# Nanobody edits against a Microvirga DUF6894 protein

A cysteine, the only one in its chain, sits in a helix of the target, a DUF6894 domain-containing protein from Microvirga. The binder is a nanobody (VHH) of 114 residues. All structures and outcomes here come from computational prediction, and none has been tested by experiment.

Target sequence: MPRFYFHIRNGDAFEDRDPEGEDLFDLEDACAEALDVARDFWKDWPHAEIGMAVEVVDEVGQTVLTVPFAAAVDPHSR

Starting nanobody: QVQLQESGGGLVQAGGSLRLSCAASGSVSNIDLMGWYRQAPGKQREFVAISIGEVLIYAGSVKGRFTISRDNAKNTVYLQMNSLEPEDTAVYYCNVIVENVAYWGQGTQVTVSA

Computed backbone of the complex, before any changes:
Amino acid sequence: MPRFYFHIRNGDAFEDRDPEGEDLFDLEDACAEALDVARDFWKDWPHAEIGMAVEVVDEVGQTVLTVPFAAAVDPHSR
Amino acid sequence: QVQLQESGGGLVQAGGSLRLSCAASGSVSNIDLMGWYRQAPGKQREFVAISIGEVLIYAGSVKGRFTISRDNAKNTVYLQMNSLEPEDTAVYYCNVIVENVAYWGQGTQVTVSA
Repeated sequence: MPRFYFHIRNGDAFEDRDPEGEDLFDLEDACAEALDVARDFWKDWPHAEIGMAVEVVDEVGQTVLTVPFAAAVDPHSR
Repeated sequence: QVQLQESGGGLVQAGGSLRLSCAASGSVSNIDLMGWYRQAPGKQREFVAISIGEVLIYAGSVKGRFTISRDNAKNTVYLQMNSLEPEDTAVYYCNVIVENVAYWGQGTQVTVSA
């Protein structure tokens, strides 16, 4: 199974880098996990911003998806 | 500066079909994500379907019944809704993300009667 890393980015800067990653079947699973990561960060970190994104990176360091927090959360429900 | 125009909602009998459209205009040269969310009365807004690059993701409750598609030449996203159930009744919102900025439509009502 390919391994994906789920970093949290605010603009050009990283807020949190994922050192361990997660083994998932494919890019669809990685996208679903990125949505969960965004929702968890939004819930747990009071300074999370709607302009943040989860950057999904593969084992060779290539960005394969960027999943904006706005896809996972409603800023009006916080 | 992106404007969204949603259309296609309405009243339909259970088992019927509707097709939602959302056209993005303005500064839309690099769309990262297009998608659909919904909010039923008294409930939180929930994810329905999104398109990120070539990846299509559906909520479990709609998978197999709903289909998201895009027309990149028109910067338009569609949601084909088949086998509609009363539980699908909600306001459906278009979501478009351009250069890390999220834009939301005004919402279109979908009502499915038994």

Residues are numbered sequentially along each chain, not by an antibody scheme. Every edit is in the nanobody, and each mutant is compared with the parent sequence, the best design up to that point. The starting design has no reliably predicted position on the target.

## 1. Leu33→Arg

Evaluating Leu33→Arg, in CDR1, suggests poorer binding to the target. A hydrophobic side chain becomes long and positively charged, but neither version docks convincingly, so no contact explains the decline. The parent sequence stays.

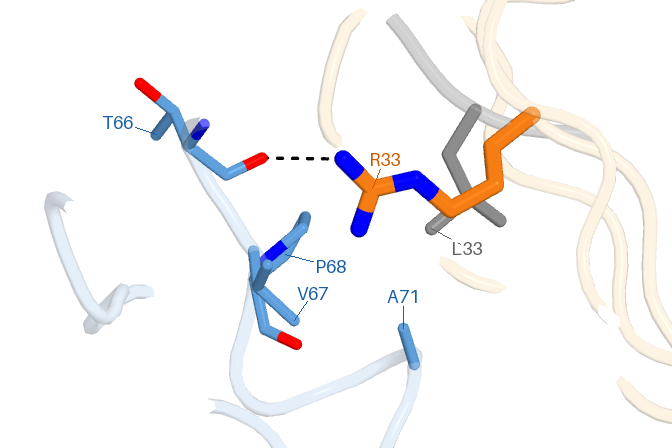
Leu33→Arg with target Thr66, Val67, Pro68 and Ala71; in close-ups the old side chain is gray, the new one orange and the target's residues blue. Here and below, any dashes link polar atoms that lie close in one sampled model; some don't hold up in repeat predictions, and the text doesn't count them.

## 2. Val55→Leu and Asn95→Thr

The model suggests that Val55→Leu in CDR2, with Asn95→Thr in CDR3, has little effect on recognition of the target. One edit lengthens a hydrophobic side chain and the other swaps small polar ones. The complex remains ill defined, and neither is kept.

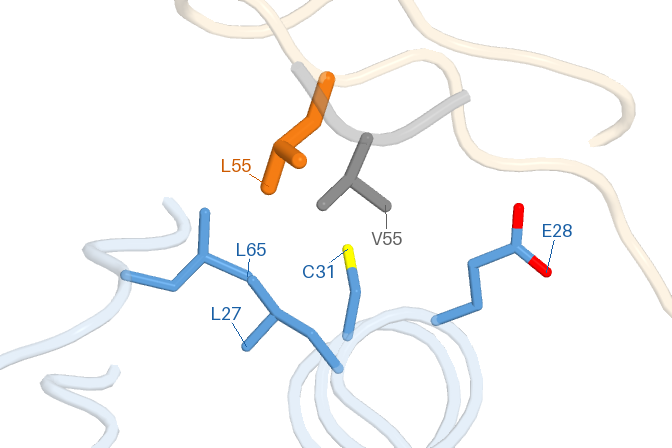
Val55→Leu with target Leu27, Glu28, Cys31 and Leu65.

## 3. Ile50→Met and Ala102→Ile

With Ile50→Met in CDR2 and Ala102→Ile in CDR3, predicted affinity holds about steady. A more flexible side chain at 50 and a bulkier one at 102 still yield no dependable placement. The parent sequence is unchanged.

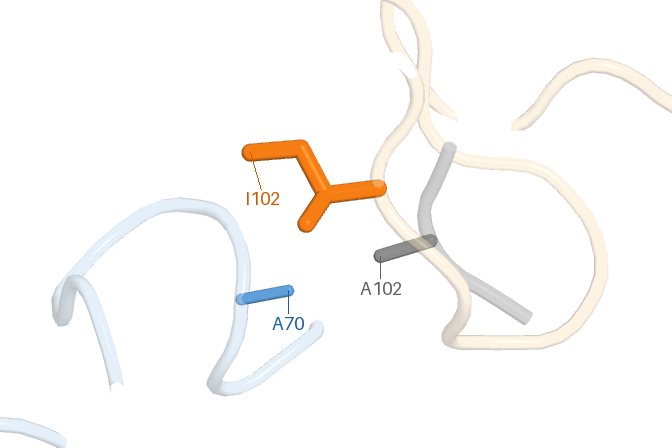
Ala102→Ile with target Ala70.

## 4. Asp32→Gln

The modelled interaction of the Asp32→Gln mutant gains strength over the parent sequence. The nanobody now takes up a defined position, with Gln32 of CDR1 grazing target Pro68. So light a contact hardly explains the gain; removing a negative charge may help against this acid-rich target. The edit is carried forward.

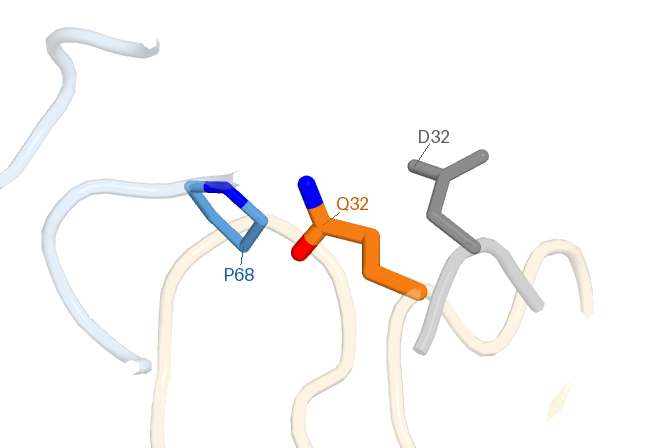
Asp32→Gln with target Pro68.

## 5. Ile52→Met and Ile57→Tyr

Given Ile52→Met and Ile57→Tyr, both in CDR2, the mutant is expected to bind far less well than the parent sequence. Ile52 rests against target Leu65 in a strand, and Ile57 against target Glu28 and Cys31 in a helix. After the edits, no reliable docking remains. A longer chain or an aromatic ring may fit this surface poorly, but the two effects cannot be separated. Both edits are dropped.

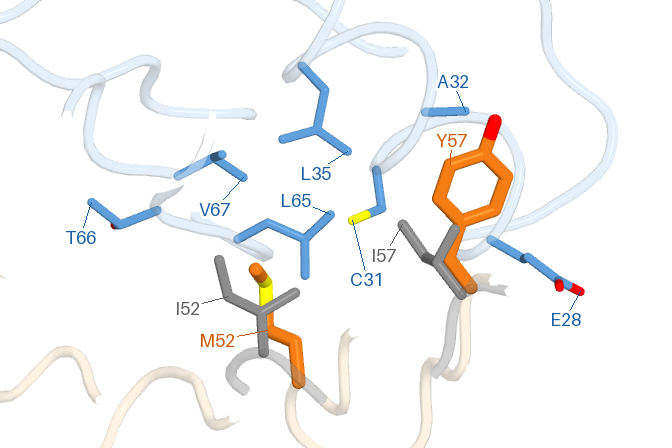
Ile57→Tyr and Ile52→Met with target Glu28, Cys31, Ala32, Leu35, Leu65 and Val67.

## 6. Leu33→Arg and Gly53→Pro

Leu33→Arg together with Gly53→Pro sends predicted binding sharply down. In the parent sequence, Leu33 brushes target Ala71 and Gly53 has no consistent contact; the mutant cannot be placed with confidence. Proline forbids many backbone shapes open to glycine and could distort CDR2, although the arginine may also contribute. Neither edit is kept.

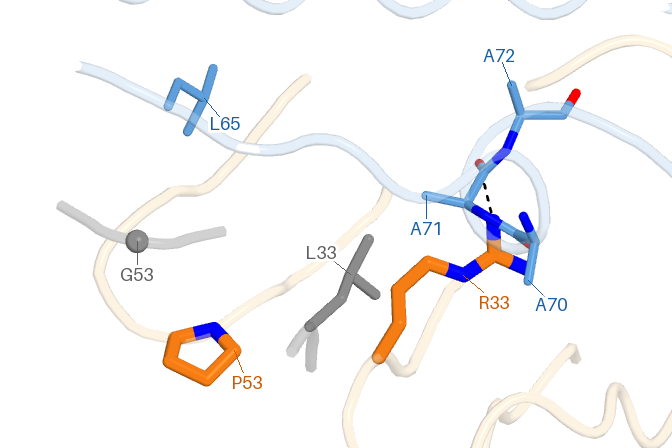
Leu33→Arg and Gly53→Pro with target Leu65, Ala70, Ala71 and Ala72.

## 7. Leu56→Pro and Ile57→Leu

Evaluating Leu56→Pro with Ile57→Leu suggests better binding. Position 56 only skims target Glu28 before and after. Position 57 shifts from target Glu28 and Cys31 to Cys31 and Ala32, while Ile97 of CDR3 loses its contact with target Pro68. Leucine branches farther from the backbone and may sit better on the small helical residues, or proline may stiffen the loop. The pair enters the parent sequence.

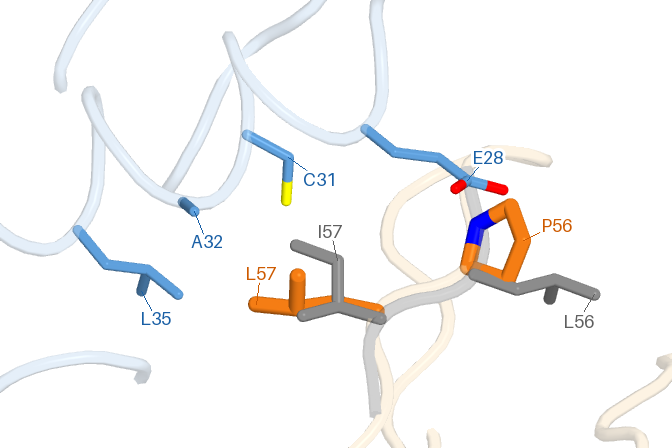
Ile57→Leu and Leu56→Pro with target Glu28, Cys31, Ala32 and Leu35.

## 8. Ile52→Tyr

The model suggests that Ile52→Tyr severely hinders recognition. Ile52 now lies against target Cys31, Leu65 and Val67, spanning helix and strand, whereas the tyrosine mutant has no well-defined position. This single edit implies that the hydrophobic patch accommodates a compact aliphatic side chain much better than a large ring bearing a hydroxyl. Ile52 stays.

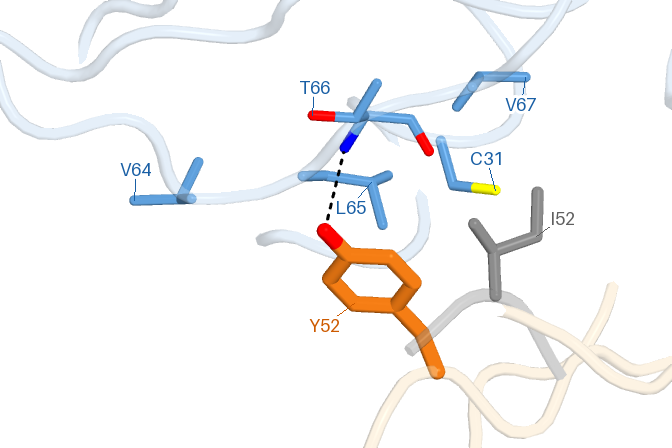
Ile52→Tyr with target Cys31, Val64, Leu65, Thr66 and Val67.

## 9. Leu33→Ile and Leu57→Ile

With Leu33→Ile and Leu57→Ile, predicted affinity falls steeply. Leu33 nestles against target Ala71, and Leu57 against target Cys31 and Ala32, but the mutant no longer docks reliably. Both edits preserve size and hydrophobicity, so side-chain shape probably matters at one or both positions. The leucines are retained.

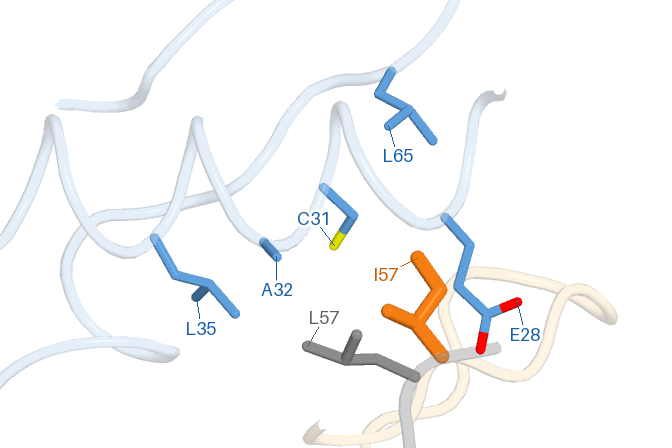
Leu57→Ile with target Glu28, Cys31, Ala32, Leu35 and Leu65.

## 10. Gln32→Asp and Leu57→Ile

The modelled interaction of the mutant carrying Gln32→Asp and Leu57→Ile loses much of its strength. Gln32 leans on target Pro68 and Leu57 on the helix, and restoring both starting residues leaves the placement uncertain. This agrees with the earlier benefit of glutamine, though Ile57 also appears in the previous mutant and may share responsibility. The parent sequence stands.

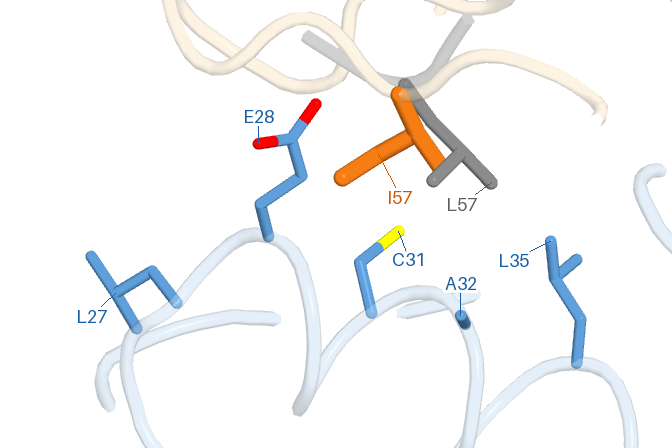
Leu57→Ile with target Leu27, Glu28, Cys31, Ala32 and Leu35.

## 11. Ile52→Gln and Ile97→Val

Given Ile52→Gln and Ile97→Val, the mutant is expected to fall far short of the parent sequence in binding. Ile52 covers target Cys31, Leu65 and Val67, and Ile97 covers target Ala70 and Ala71; no credible complex survives the edits. An amide is costly to bury among hydrophobic residues, and valine has less reach, so either could be responsible. Both are discarded.

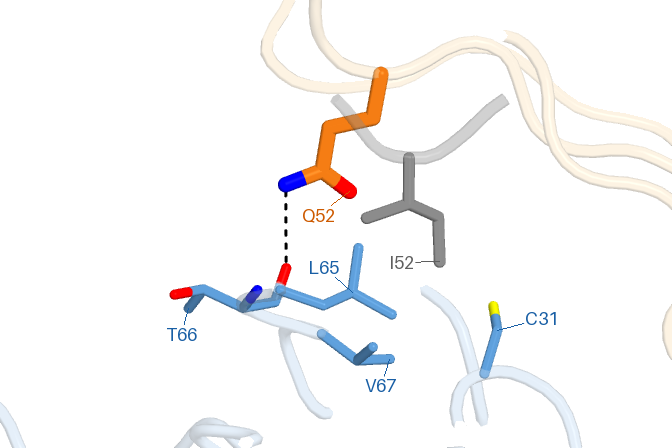
Ile52→Gln with target Cys31, Leu65, Thr66 and Val67.

## 12. Tyr58→Arg

Tyr58→Arg, in CDR2, moves predicted binding up. The tyrosine has no lasting contact, whereas Arg58 forms a salt bridge and a backbone hydrogen bond with target Glu28. Binder Leu57 also gains contact with Glu28, and binder Lys63 gives up its own salt bridge to it. Arginine appears to be the better-placed partner for this acidic residue, and it is carried forward.

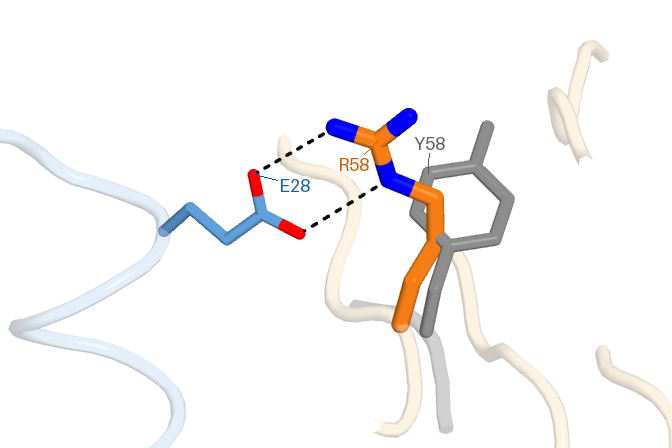
Tyr58→Arg with target Glu28.

## 13. Val55→Ile and Asn100→Ala

Evaluating Val55→Ile with Asn100→Ala suggests poorer binding. Position 55 meets target Leu27 and Leu65 with either side chain. In CDR3, Asn100 sits against target Gly51, while alanine only grazes target Ile50, Gly51 and Ala70. The looser CDR3 contact is a plausible cause, though the extra bulk at 55 is not excluded. The parent sequence stays.

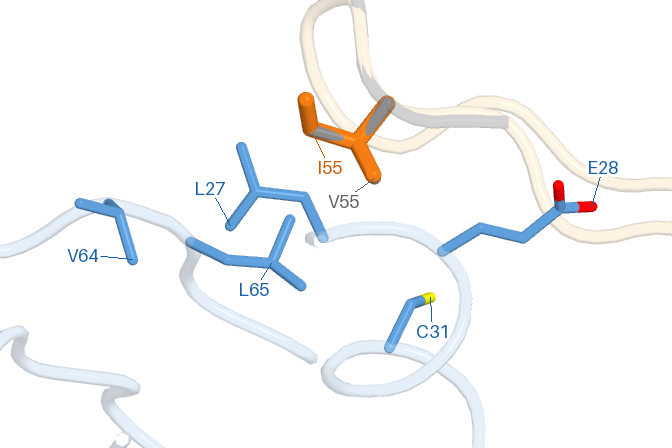
Val55→Ile with target Leu27, Glu28, Cys31, Val64 and Leu65.

## 14. Arg58→Leu

The model suggests that Arg58→Leu hinders recognition. The salt bridge and backbone hydrogen bond to target Glu28 give way to a faint touch. Binder Lys63 resumes its salt bridge with Glu28, apparently without making up the loss. Like tyrosine, leucine offers no charge to pair with the glutamate, and Arg58 is retained.

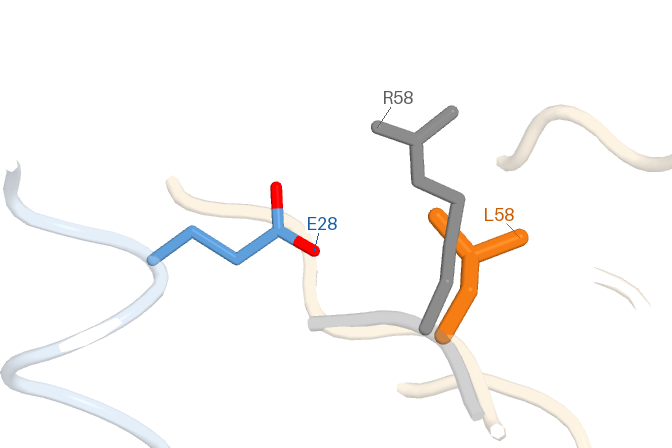
Arg58→Leu with target Glu28.

## 15. Ile52→Val and Leu57→Val

With Ile52→Val and Leu57→Val, predicted affinity drops sharply, although the nanobody still docks. Position 52 trades target Leu65 and Val67 for Cys31, while position 57 keeps target Glu28, Cys31 and Ala32. Binder Tyr37 gains a hydrogen bond to the backbone of target Ala71, and binder Lys63 a salt bridge with target Asp29. These polar additions seem unable to offset the thinner hydrophobic packing of two shorter side chains. Neither edit is kept.

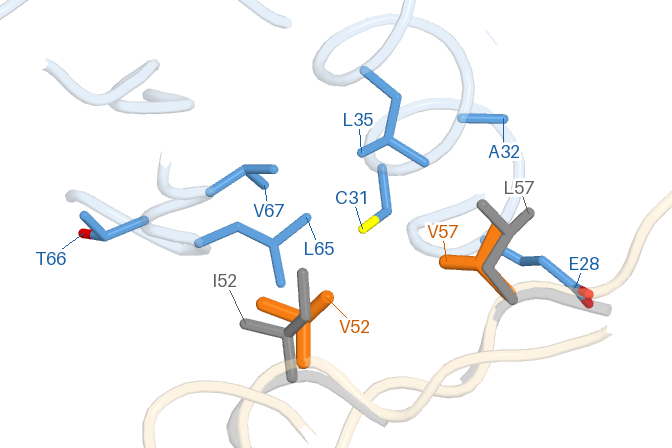
Leu57→Val and Ile52→Val with target Glu28, Cys31, Ala32, Leu35, Leu65 and Val67.

## 16. Leu57→Pro and Arg58→Pro

The modelled interaction of the mutant carrying Leu57→Pro and Arg58→Pro is far weaker than that of the parent sequence. The edits remove the leucine lying on target Glu28, Cys31 and Ala32 and the arginine paired with Glu28, and no trustworthy placement remains. Proline has neither a charge nor a backbone NH, and a run of prolines from 56 to 58 probably reshapes CDR2. Both edits are dropped.

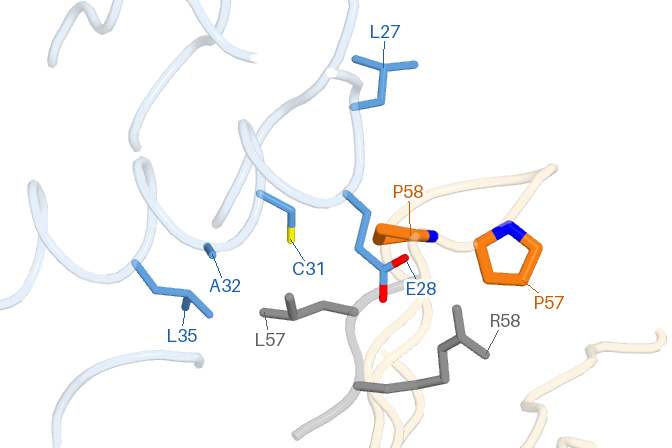
Arg58→Pro and Leu57→Pro, laid onto the parent sequence's pose, with target Leu27, Glu28, Cys31, Ala32 and Leu35.

## 17. Ile52→Phe and Leu57→Ser

Given Ile52→Phe and Leu57→Ser, the mutant is expected to bind much more weakly. The parent sequence holds target Leu65 and Val67 through Ile52 and the helix through Leu57, whereas the mutant has no settled position. The ring may crowd the strand, and small, polar serine may leave the helix uncovered. The parent sequence is unchanged.

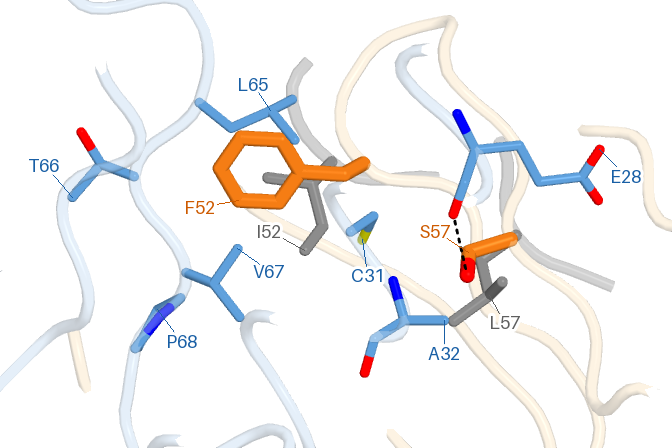
Ile52→Phe and Leu57→Ser with target Glu28, Cys31, Ala32, Leu65, Val67 and Pro68.

## 18. Leu33→Arg and Glu54→Asp

Leu33→Arg together with Glu54→Asp moves predicted binding up. Arg33 keeps the leucine's contact with target Ala71 and adds a hydrogen bond to its backbone; position 54 has no regular contact either way. Binder Ile52 gains target Cys31, and binder Asn100 gains target Ile50 and Ala70. Binder Leu57 loses target Glu28, and binder Ile97 loses target Ala71.

The new hydrogen bond may help, but the aspartate's share is unknown. Arg33 fares poorly in mutants 1 and 6, so any benefit seems to depend on the surrounding sequence. Both edits are carried forward.

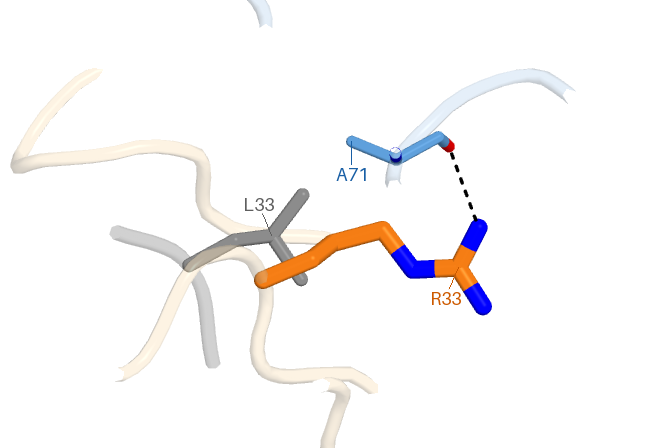
Leu33→Arg with target Ala71.

## 19. Leu57→Phe and Ile97→Val

Evaluating Leu57→Phe with Ile97→Val suggests much poorer binding. Leu57 fits against target Cys31 and Ala32, and Ile97 against target Ala70, but the mutant cannot be docked reliably. Phenylalanine may be too bulky for the helix surface, or valine, also present in mutant 11, too short. Neither is kept.

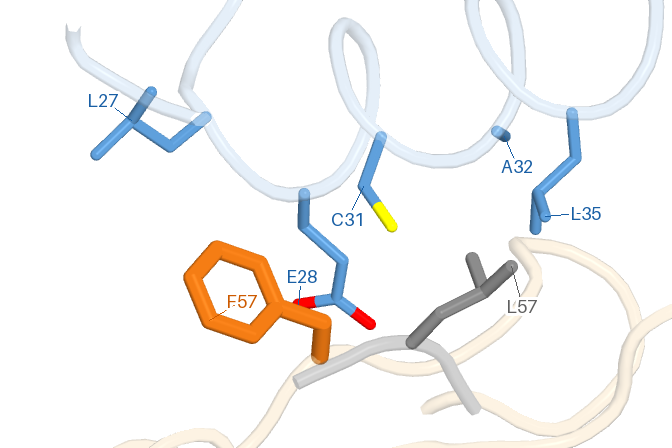
Leu57→Phe with target Leu27, Glu28, Cys31, Ala32 and Leu35.

## The resulting design

The best design overall is mutant 18, which carries Asp32→Gln, Leu33→Arg, Glu54→Asp, Leu56→Pro, Ile57→Leu and Tyr58→Arg. It is predicted to bind far better than the starting nanobody, with a confidently modelled interface.

Final nanobody: QVQLQESGGGLVQAGGSLRLSCAASGSVSNIQRMGWYRQAPGKQREFVAISIGDVPLRAGSVKGRFTISRDNAKNTVYLQMNSLEPEDTAVYYCNVIVENVAYWGQGTQVTVSA

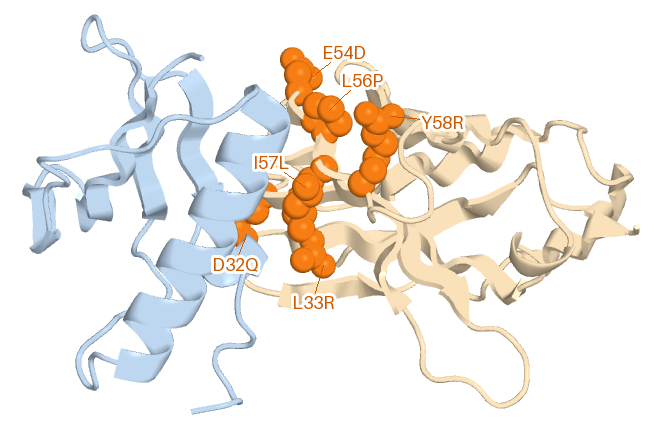
The whole final complex, with the target pale blue, the binder pale orange and the side chains that differ from the start shown as orange spheres.

## What this target wants from a binder

The predictions favor medium-sized aliphatic side chains in CDR2, covering the hydrophobic surface between helix and strand. Ile52 contacts target Cys31, Leu35, Leu65 and Val67; Val55 contacts target Leu27, Cys31 and Leu65; and Leu57 contacts target Cys31 and Ala32. Beside this core, they favor a positive charge at 58, where arginine pairs with target Glu28.

On the other flank, they favor neutral glutamine over aspartate at 32, against target Pro68. In the final context, Arg33 reaches the backbone of target Ala71. CDR3 completes the interface, with Ile97 on target Ala70 and Asn100 on target Ile50 and Ala70.

The predictions disfavor a tyrosine at 52 and a leucine in place of Arg58. With less certainty, because the edits come in pairs, they also disfavor other replacements of Ile52 or Leu57, shorter side chains at 97 and 100, and proline at 53, 57 or 58. Extra polar contacts are not expected to make up for a poorly fitted hydrophobic core.